Mutations in a nanobody modelled against a bacterial acyl-CoA hydrolase

A loop tryptophan, with its broad aromatic ring, is the most distinctive residue of this site on a bacterial acyl-CoA hydrolase. The site also takes in several hydrophobic strand residues and a scattering of charged side chains. The binder is a nanobody (VHH) of 114 residues.

Target sequence, possibly a single domain of the enzyme: MTEVKGKTANESRVFKTSRVFPTDLNDHNTLFGGKILAEMDMVASISASRHSRKECVTASMDWVDFLHPVRSSDCVSYESFVIWTGRTSMEVFVKVVAEDLISGEKRIAATSFVTFVALSKENNPVPVPRVTCRTASYT

Starting nanobody sequence: DVQLQESGGGLVQAGGSLRLSCAASGSISSFYVMGWWRQAPGKEREFVARINGGGIKHLADSVKGRFTISIDSAENTLALQMNRLKPEDTAVYYCFAVDSGSYWGQGTQVTVSS

Predicted starting complex, target first:
């Protein structure tokens, strides 16, 4: 019997890249943490839906580790992908990369984990494909 | 290319302790998160503990107060100290790490006898 194969992290991978807008800066001219959190949740929700092909609800968002500030001169990129699955749940890793557009230097600005549950049209949890071990590397 | 290898599993009586270690082929300071998951026979994989690059730790409610996660930079290892073990802690324990990708070890068996 053929088993249902899992999906790779690449099949759920989402990228979003943007400039920093002046209205999103805090008093220190760095990107406001609340804006970063909203963008992380948005890209993570897309990863969850790509993996499950179902509507998903956020079950939890773990702590965000803000490693480096994102400045007005940076390009900011968000990347998310599913890293672990339960029967009906998915854990999505999100990272935020800041790039100095002049020097080309990149650094990880933030990371987080967001847990989603896949739902049927009747709002019942439904099984999701497992995630396989091999993932593509990005820099 | 990252390789993770767990060690320290084995058979222990209830109430006992074990210390698991996870060695990485590259510097563990390059990971943004490392952690432990476990899977008991016939059950789904379950989160146990994780630690980020800033030293902030998160543990599952079922193991809080009994398990401690730590990084040994000198040994380049992730550790899980498991105290007051219960039969329900019996599982294969997997080391996990994340940077631009995700990596899993092959697992180490922990068996807790009554």
């Amino acid at each position: 019997m053929t088993e249902v194969k899992g999906k790779t992290a690449n099949e759920s991978r989402v990228f979003k890249t943007s400039r920093v807008f002046p209205t999103d800066l805090n008093d220190h001219n760095t990107l406001f943490g609340g804006k970063i959190l909203a963008e992380m949740d948005m890209v993570a929700s897309i990863s969850a839906s790509r993996h499950s092909r179902k509507e998903c609800v956020t079950a939890s968002m773990d702590w965000v580790d803000f490693l480096h500030p994102v400045r007005s001169s940076d390009c900011v990129s968000y990347e998310s992908f599913v890293i672990w699955t339960g029967r009906t749940s998915m854990e999505v890793f999100v990272k935020v990369v800041a790039e100095d557009l002049i020097s080309g230097e990149k650094r990880i600005a933030a990371t987080s984990f967001v847990t989603f549950v896949a739902l049927s049209k009747e709002n019942n949890p439904v099984p999701v494909p497992r995630v396989t071990c091999r993932t593509a590397s990005y820099t | 290319d990252v390789q993770l290898q767990e060690s320290g599993g084995g058979l222990v009586q209830a109430g006992g302790s074990l210390r698991l270690s996870c060695a990485a082929s590259g510097s563990i300071s390059s990971f943004y998160v490392m952690g432990w998951w476990r899977q008991a026979p016939g059950k789904e994989r379950e989160f146990v503990a994780r630690i980020n690059g800033g030293g902030i730790k998160h543990l599952a409610d079922s193991v809080k107060g009994r398990f401690t996660i730590s990084i040994d930079s000198a040994e380049n290892t992730l550790a899980l100290q498991m105290n007051r073990l219960k039969p329900e802690d019996t599982a294969v324990y997997y080391c996990f790490a994340v940077d631009s990708g995700s990596y899993w070890g092959q697992g180490t068996q922990v068996t807790v006898s009554s």

All structures and outcomes here are computed rather than measured, so every effect on binding is a prediction. Residues are numbered sequentially along each chain, without an antibody numbering scheme. Each variant is made from, and compared with, the best design so far, called the parent sequence.

(1) Variant F96->L has a predicted target affinity similar to that of the parent sequence. The starting nanobody cannot be placed reliably on the target, and that remains true with leucine at this CDR3 position. There are no dependable contacts to compare, and F96 stays.

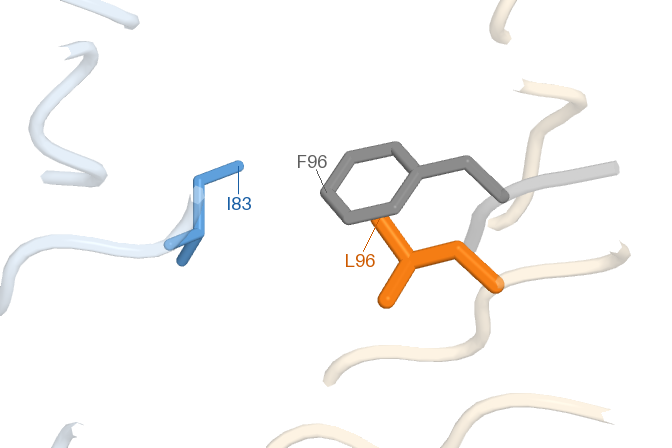
Close-up of F96->L, with the old side chain in gray, the new one in orange and target residue I83 in blue. Dashes in these pictures mark polar contacts in a single prediction; a bond that most other predictions lack is treated as absent in the text.

(2) In the modelled complex, the D99->G variant binds more favorably than the parent sequence. The nanobody now takes up a defined position, with G99 of CDR3 just grazing target F81. So slight a contact hardly explains the gain, which may come from removing a charge near a hydrophobic surface or from giving the loop more backbone freedom. The mutation is carried forward.

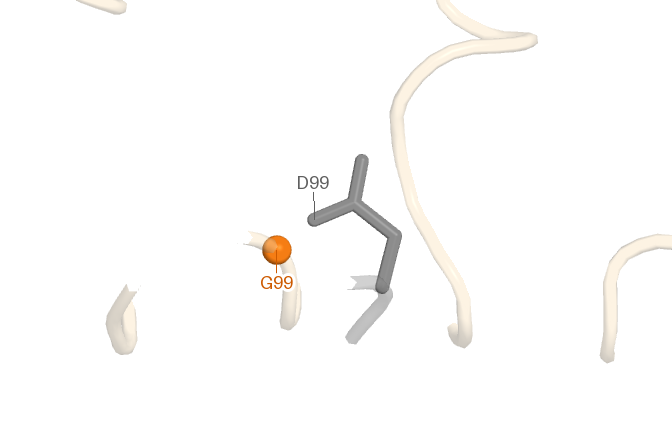
The D99->G mutation, with no target residue near enough to be drawn.

(3) With S29->L in place, predicted binding stays about level. Neither serine nor leucine at this CDR1 position keeps a consistent contact with the target, so the added hydrophobic bulk apparently finds nothing to cover. S29 is retained.

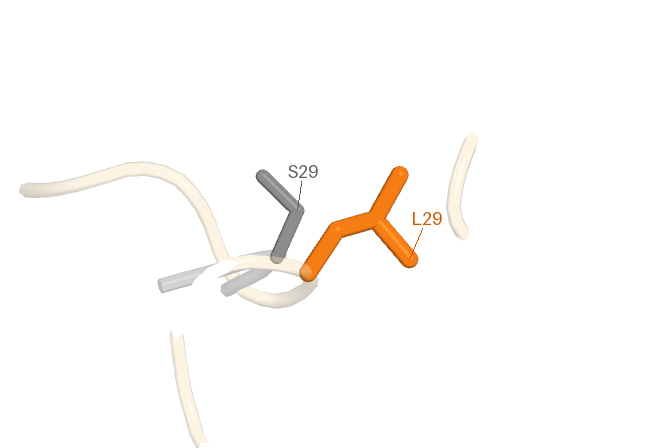
The S29->L mutation, with no target residue within drawing range.

(4) The expectation is that G53->I strengthens binding. Glycine at this CDR2 position makes no lasting contact, whereas isoleucine rests against target I108. Nearby, binder I56 gains a contact with target L67. Both pair one aliphatic side chain with another, and the burial of nonpolar surface is a plausible source of the improvement. I53 joins G99 in the parent sequence.

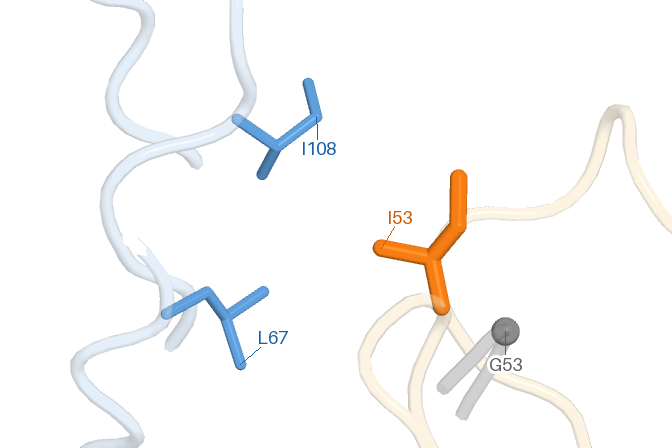
The G53->I mutation, shown with target L67 and I108.

(5) G54->L is predicted to make the nanobody a weaker binder than the parent sequence. In CDR2, G54 only brushes target L67, while leucine lies against it, and binder N52 and I56 gain contacts with target W63. However, I56 leaves target D65 and L67, and binder framework residue F47 leaves W63. The larger side chain seems to win its contact by disturbing a better arrangement of its neighbors, and G54 is kept.

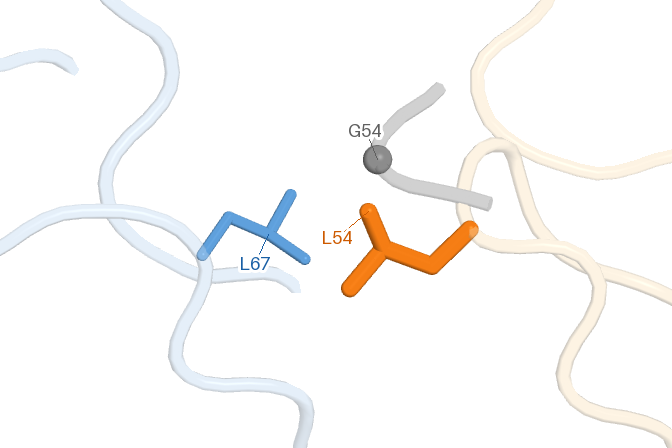
The G54->L mutation, shown with target L67.

(6) For variant S100->Q, computed affinity is close to that of the parent sequence. This CDR3 residue makes a backbone hydrogen bond to target R13 both before and after the mutation. A main-chain bond need not depend on the side chain, which probably explains why the longer amide makes little difference. S100 stays.

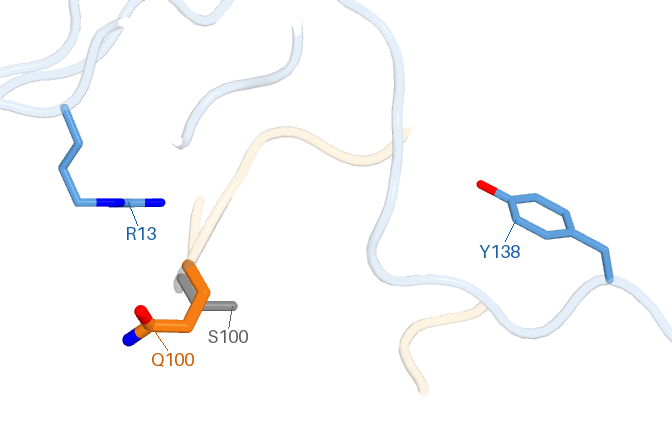
The S100->Q mutation, shown with target R13 and Y138.

(7) Modelled with the target, the Y32->D variant binds about as favorably as the parent sequence. In CDR1, Y32 lies against target F93, K95 and I108 and forms a hydrogen bond with K95. Aspartate gives up I108 but still contacts F93 and K95, and it forms a salt bridge with the lysine. The charge pair may compensate for the lost ring surface. The parent sequence keeps Y32.

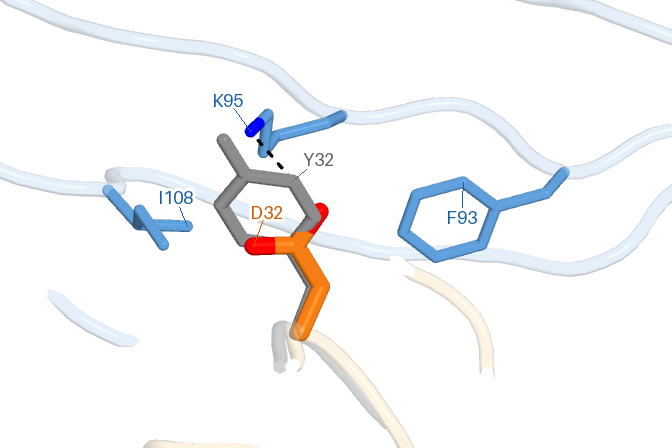
The Y32->D mutation, shown with target F93, K95 and I108.

(8) With S100->T in place, computed binding holds roughly steady. Threonine adds a methyl branch to this CDR3 side chain and preserves the backbone hydrogen bond to target R13. As with glutamine, the result suggests that the main chain does the work here. The mutation is not adopted.

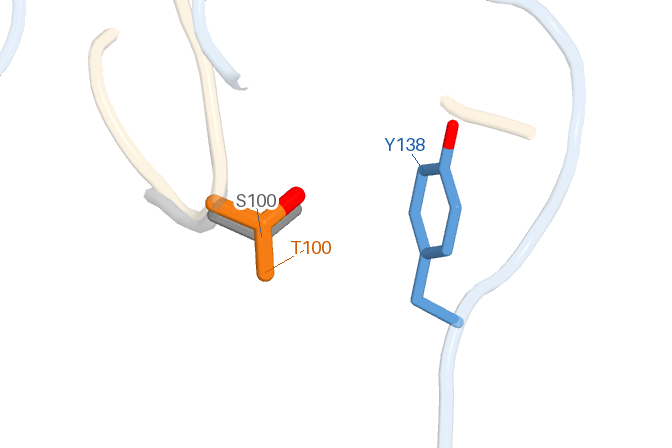
The S100->T mutation, shown with target Y138.

(9) G54->R is expected to weaken binding. Arginine settles against target L67, which glycine only skims, but binder I56 again loses its contacts with target D65 and L67. Leucine and arginine differ greatly in polarity yet share this loss, so bulk, or the loss of glycine's flexibility, is the likelier problem in this part of CDR2. G54 remains.

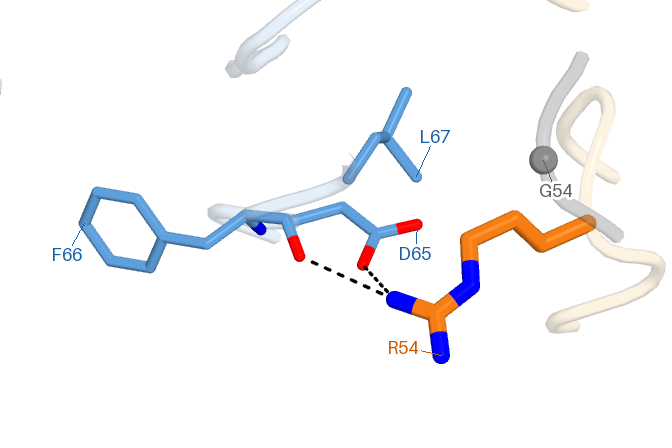
The G54->R mutation, shown with target D65, F66 and L67.

(10) I53->P leaves the nanobody with a lower predicted affinity than the parent sequence. Proline does not maintain the contact that isoleucine makes with target I108. In CDR3, binder S102 also loses its hydrogen bond to the backbone of target I83. Proline may restrict the shape of CDR2, but its failure to engage I108 is shared with glycine, and both fare worse than isoleucine. I53 is retained.

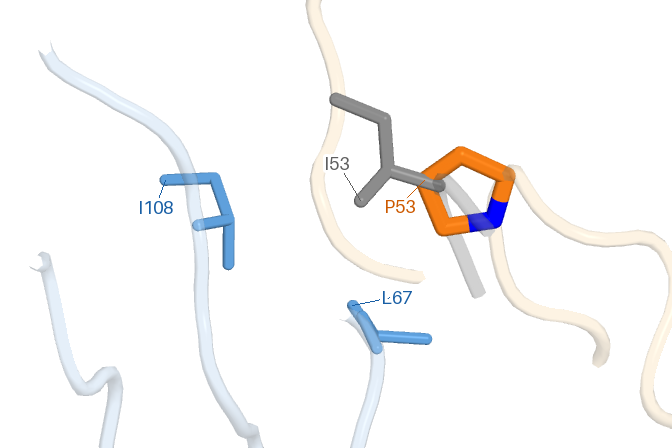
The I53->P mutation, shown with target L67 and I108.

(11) Variant N52->H has a far lower computed affinity than the parent sequence. Asparagine at this CDR2 position forms a hydrogen bond with target D65, and so does histidine, so the contacts do not explain the large drop. One possibility is that the ring fits poorly in a space suited to a small amide. N52 stays.

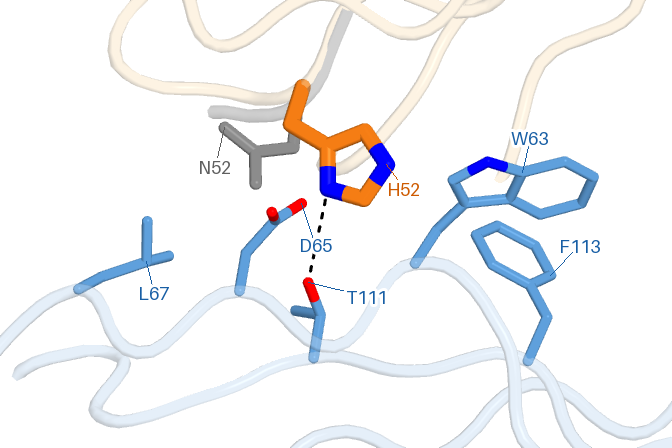
The N52->H mutation, shown with target W63, D65, L67, T111 and F113.

(12) In the modelled complex, the N52->W variant binds far less favorably than the parent sequence. Where asparagine makes a defined hydrogen bond to target D65, tryptophan leaves the placement of the whole nanobody uncertain. Taken with the histidine variant, this suggests that position 52 has little room for an aromatic ring. The asparagine is again kept.

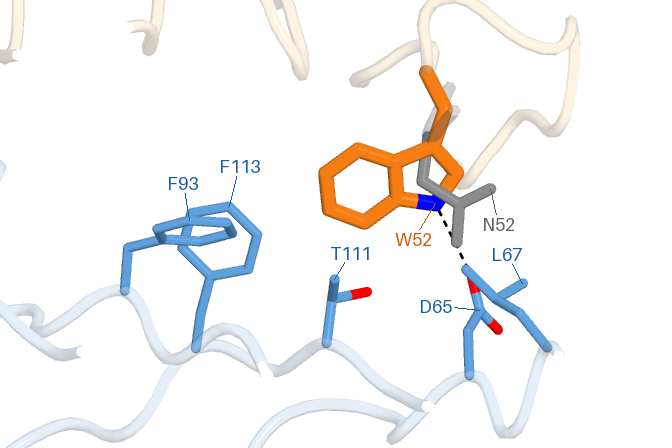
The N52->W mutation, shown with target D65, L67, F93, T111 and F113.

(13) With R50->L in place, predicted binding rises sharply. Both side chains at this CDR2 position sit against target W63 and F113, and elsewhere binder R45 loses its contact with target W84, so the contacts alone do not account for the gain. The likely difference is chemical. Arginine can stack on aromatic rings, but shielding its charge from water is costly, whereas leucine meets the same rings with a compact nonpolar surface. L50 is carried forward with I53 and G99.

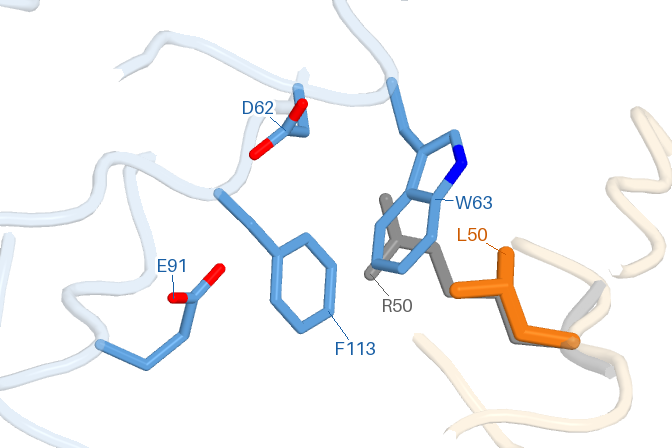
The R50->L mutation, shown with target D62, W63, E91 and F113.

(14) The expectation for I28->V is that binding is essentially unchanged. Neither residue engages the target consistently, so shortening this CDR1 side chain by one carbon appears to remove nothing from the interface. I28 stays in the parent sequence.

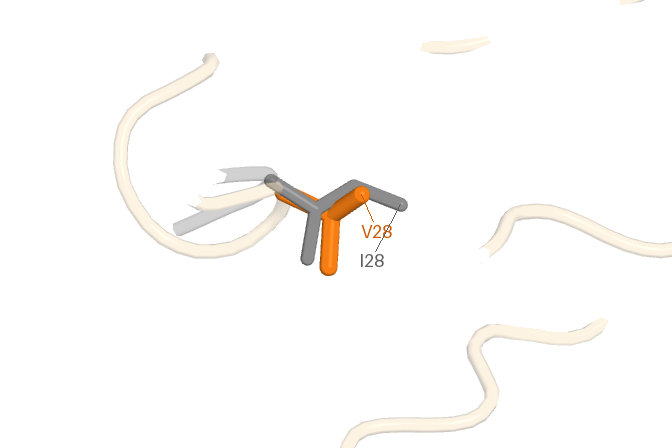
The I28->V mutation, with no target residue close enough to appear.

(15) G32 in place of tyrosine, Y32->G, is predicted to make the nanobody a far weaker binder than the parent sequence. Glycine loses the contacts with target F93 and K95, including the hydrogen bond, and only grazes I108. The losses extend beyond CDR1: binder V98 parts from target I83, binder S102 loses its hydrogen bond to the I83 backbone, and binder W104 parts from target W84. A side chain at position 32 may therefore help to seat CDR3 and the adjoining framework. Y32 is retained.

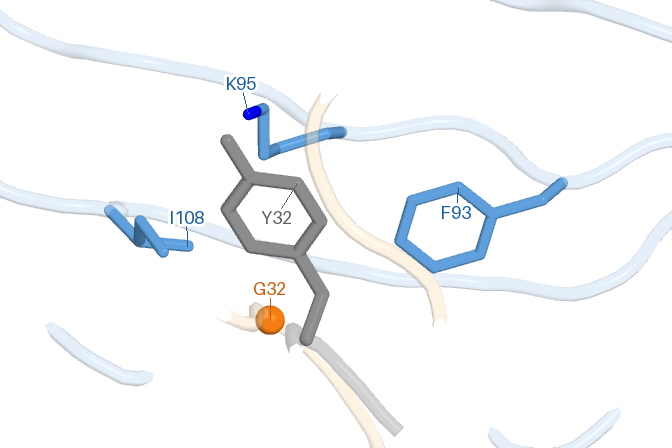
The Y32->G mutation, shown with target F93, K95 and I108.

(16) Variant Y32->D, now made with L50 present, has a predicted affinity similar to that of the parent sequence. Aspartate again loses target I108, keeps F93 and K95, and forms a salt bridge with K95. Set beside the glycine variant, this suggests that reaching F93 and K95 matters more than having an aromatic ring. The parent sequence is unchanged.

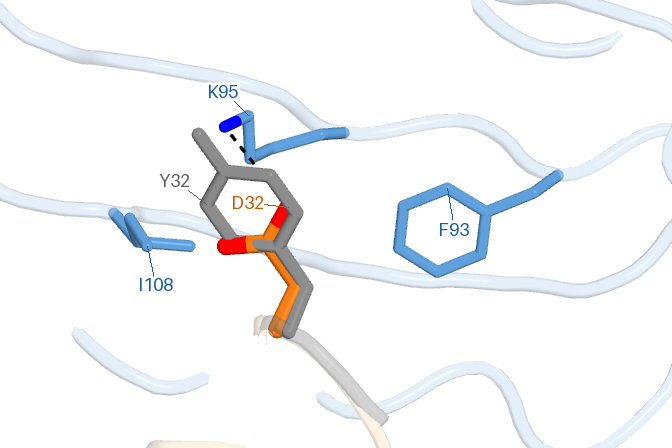
The Y32->D mutation, drawn alongside target F93, K95 and I108.

The best design overall is R50->L + G53->I + D99->G. It is predicted to bind far better than the starting nanobody, and its interface is modelled with confidence.

Final nanobody sequence: DVQLQESGGGLVQAGGSLRLSCAASGSISSFYVMGWWRQAPGKEREFVALINIGGIKHLADSVKGRFTISIDSAENTLALQMNRLKPEDTAVYYCFAVGSGSYWGQGTQVTVSS

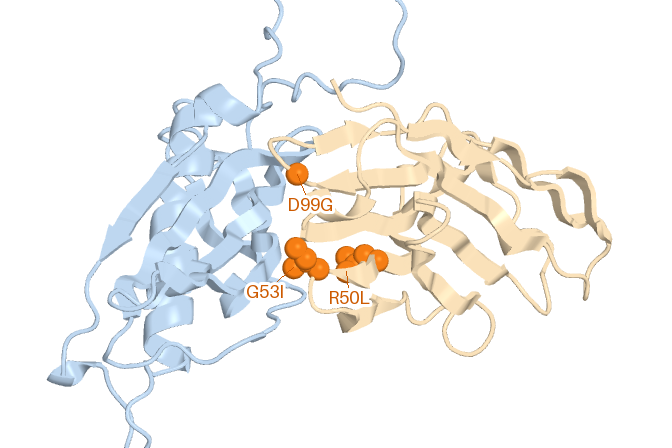
The whole final complex, with the target in pale blue, the binder in pale orange and the side chains that differ from the start as orange spheres.

The predictions favor a binder that covers this target's aromatic and aliphatic surface with nonpolar side chains and supplies polar partners for its charged residues. In CDR2, that means leucine at position 50 against target W63 and F113, isoleucine at 53 against target I108, and a small amide at 52 bonded to target D65. Glycine at 54 appears to let binder I56 stay on target D65 and L67. In CDR1, position 32 does best with a side chain that reaches target F93 and pairs with K95, as both tyrosine and aspartate do. In CDR3, glycine is preferred to aspartate at 99.

Other contacts complete the modelled interface, although their separate contributions are not established. Binder F96, V98, S102 and W104 together cover the target patch around I83 and W84. Binder V33 meets target F93 and F113, binder F47 and H58 meet target W63, and H58 also bonds to target D65.

The predictions disfavor arginine at binder position 50, aromatic rings at 52, proline or glycine at 53, bulky residues at 54 and glycine at 32. They show little to gain from the mutations tried at 28 and 29, which lack stable target contacts, or at 100, which holds target R13 through a backbone hydrogen bond.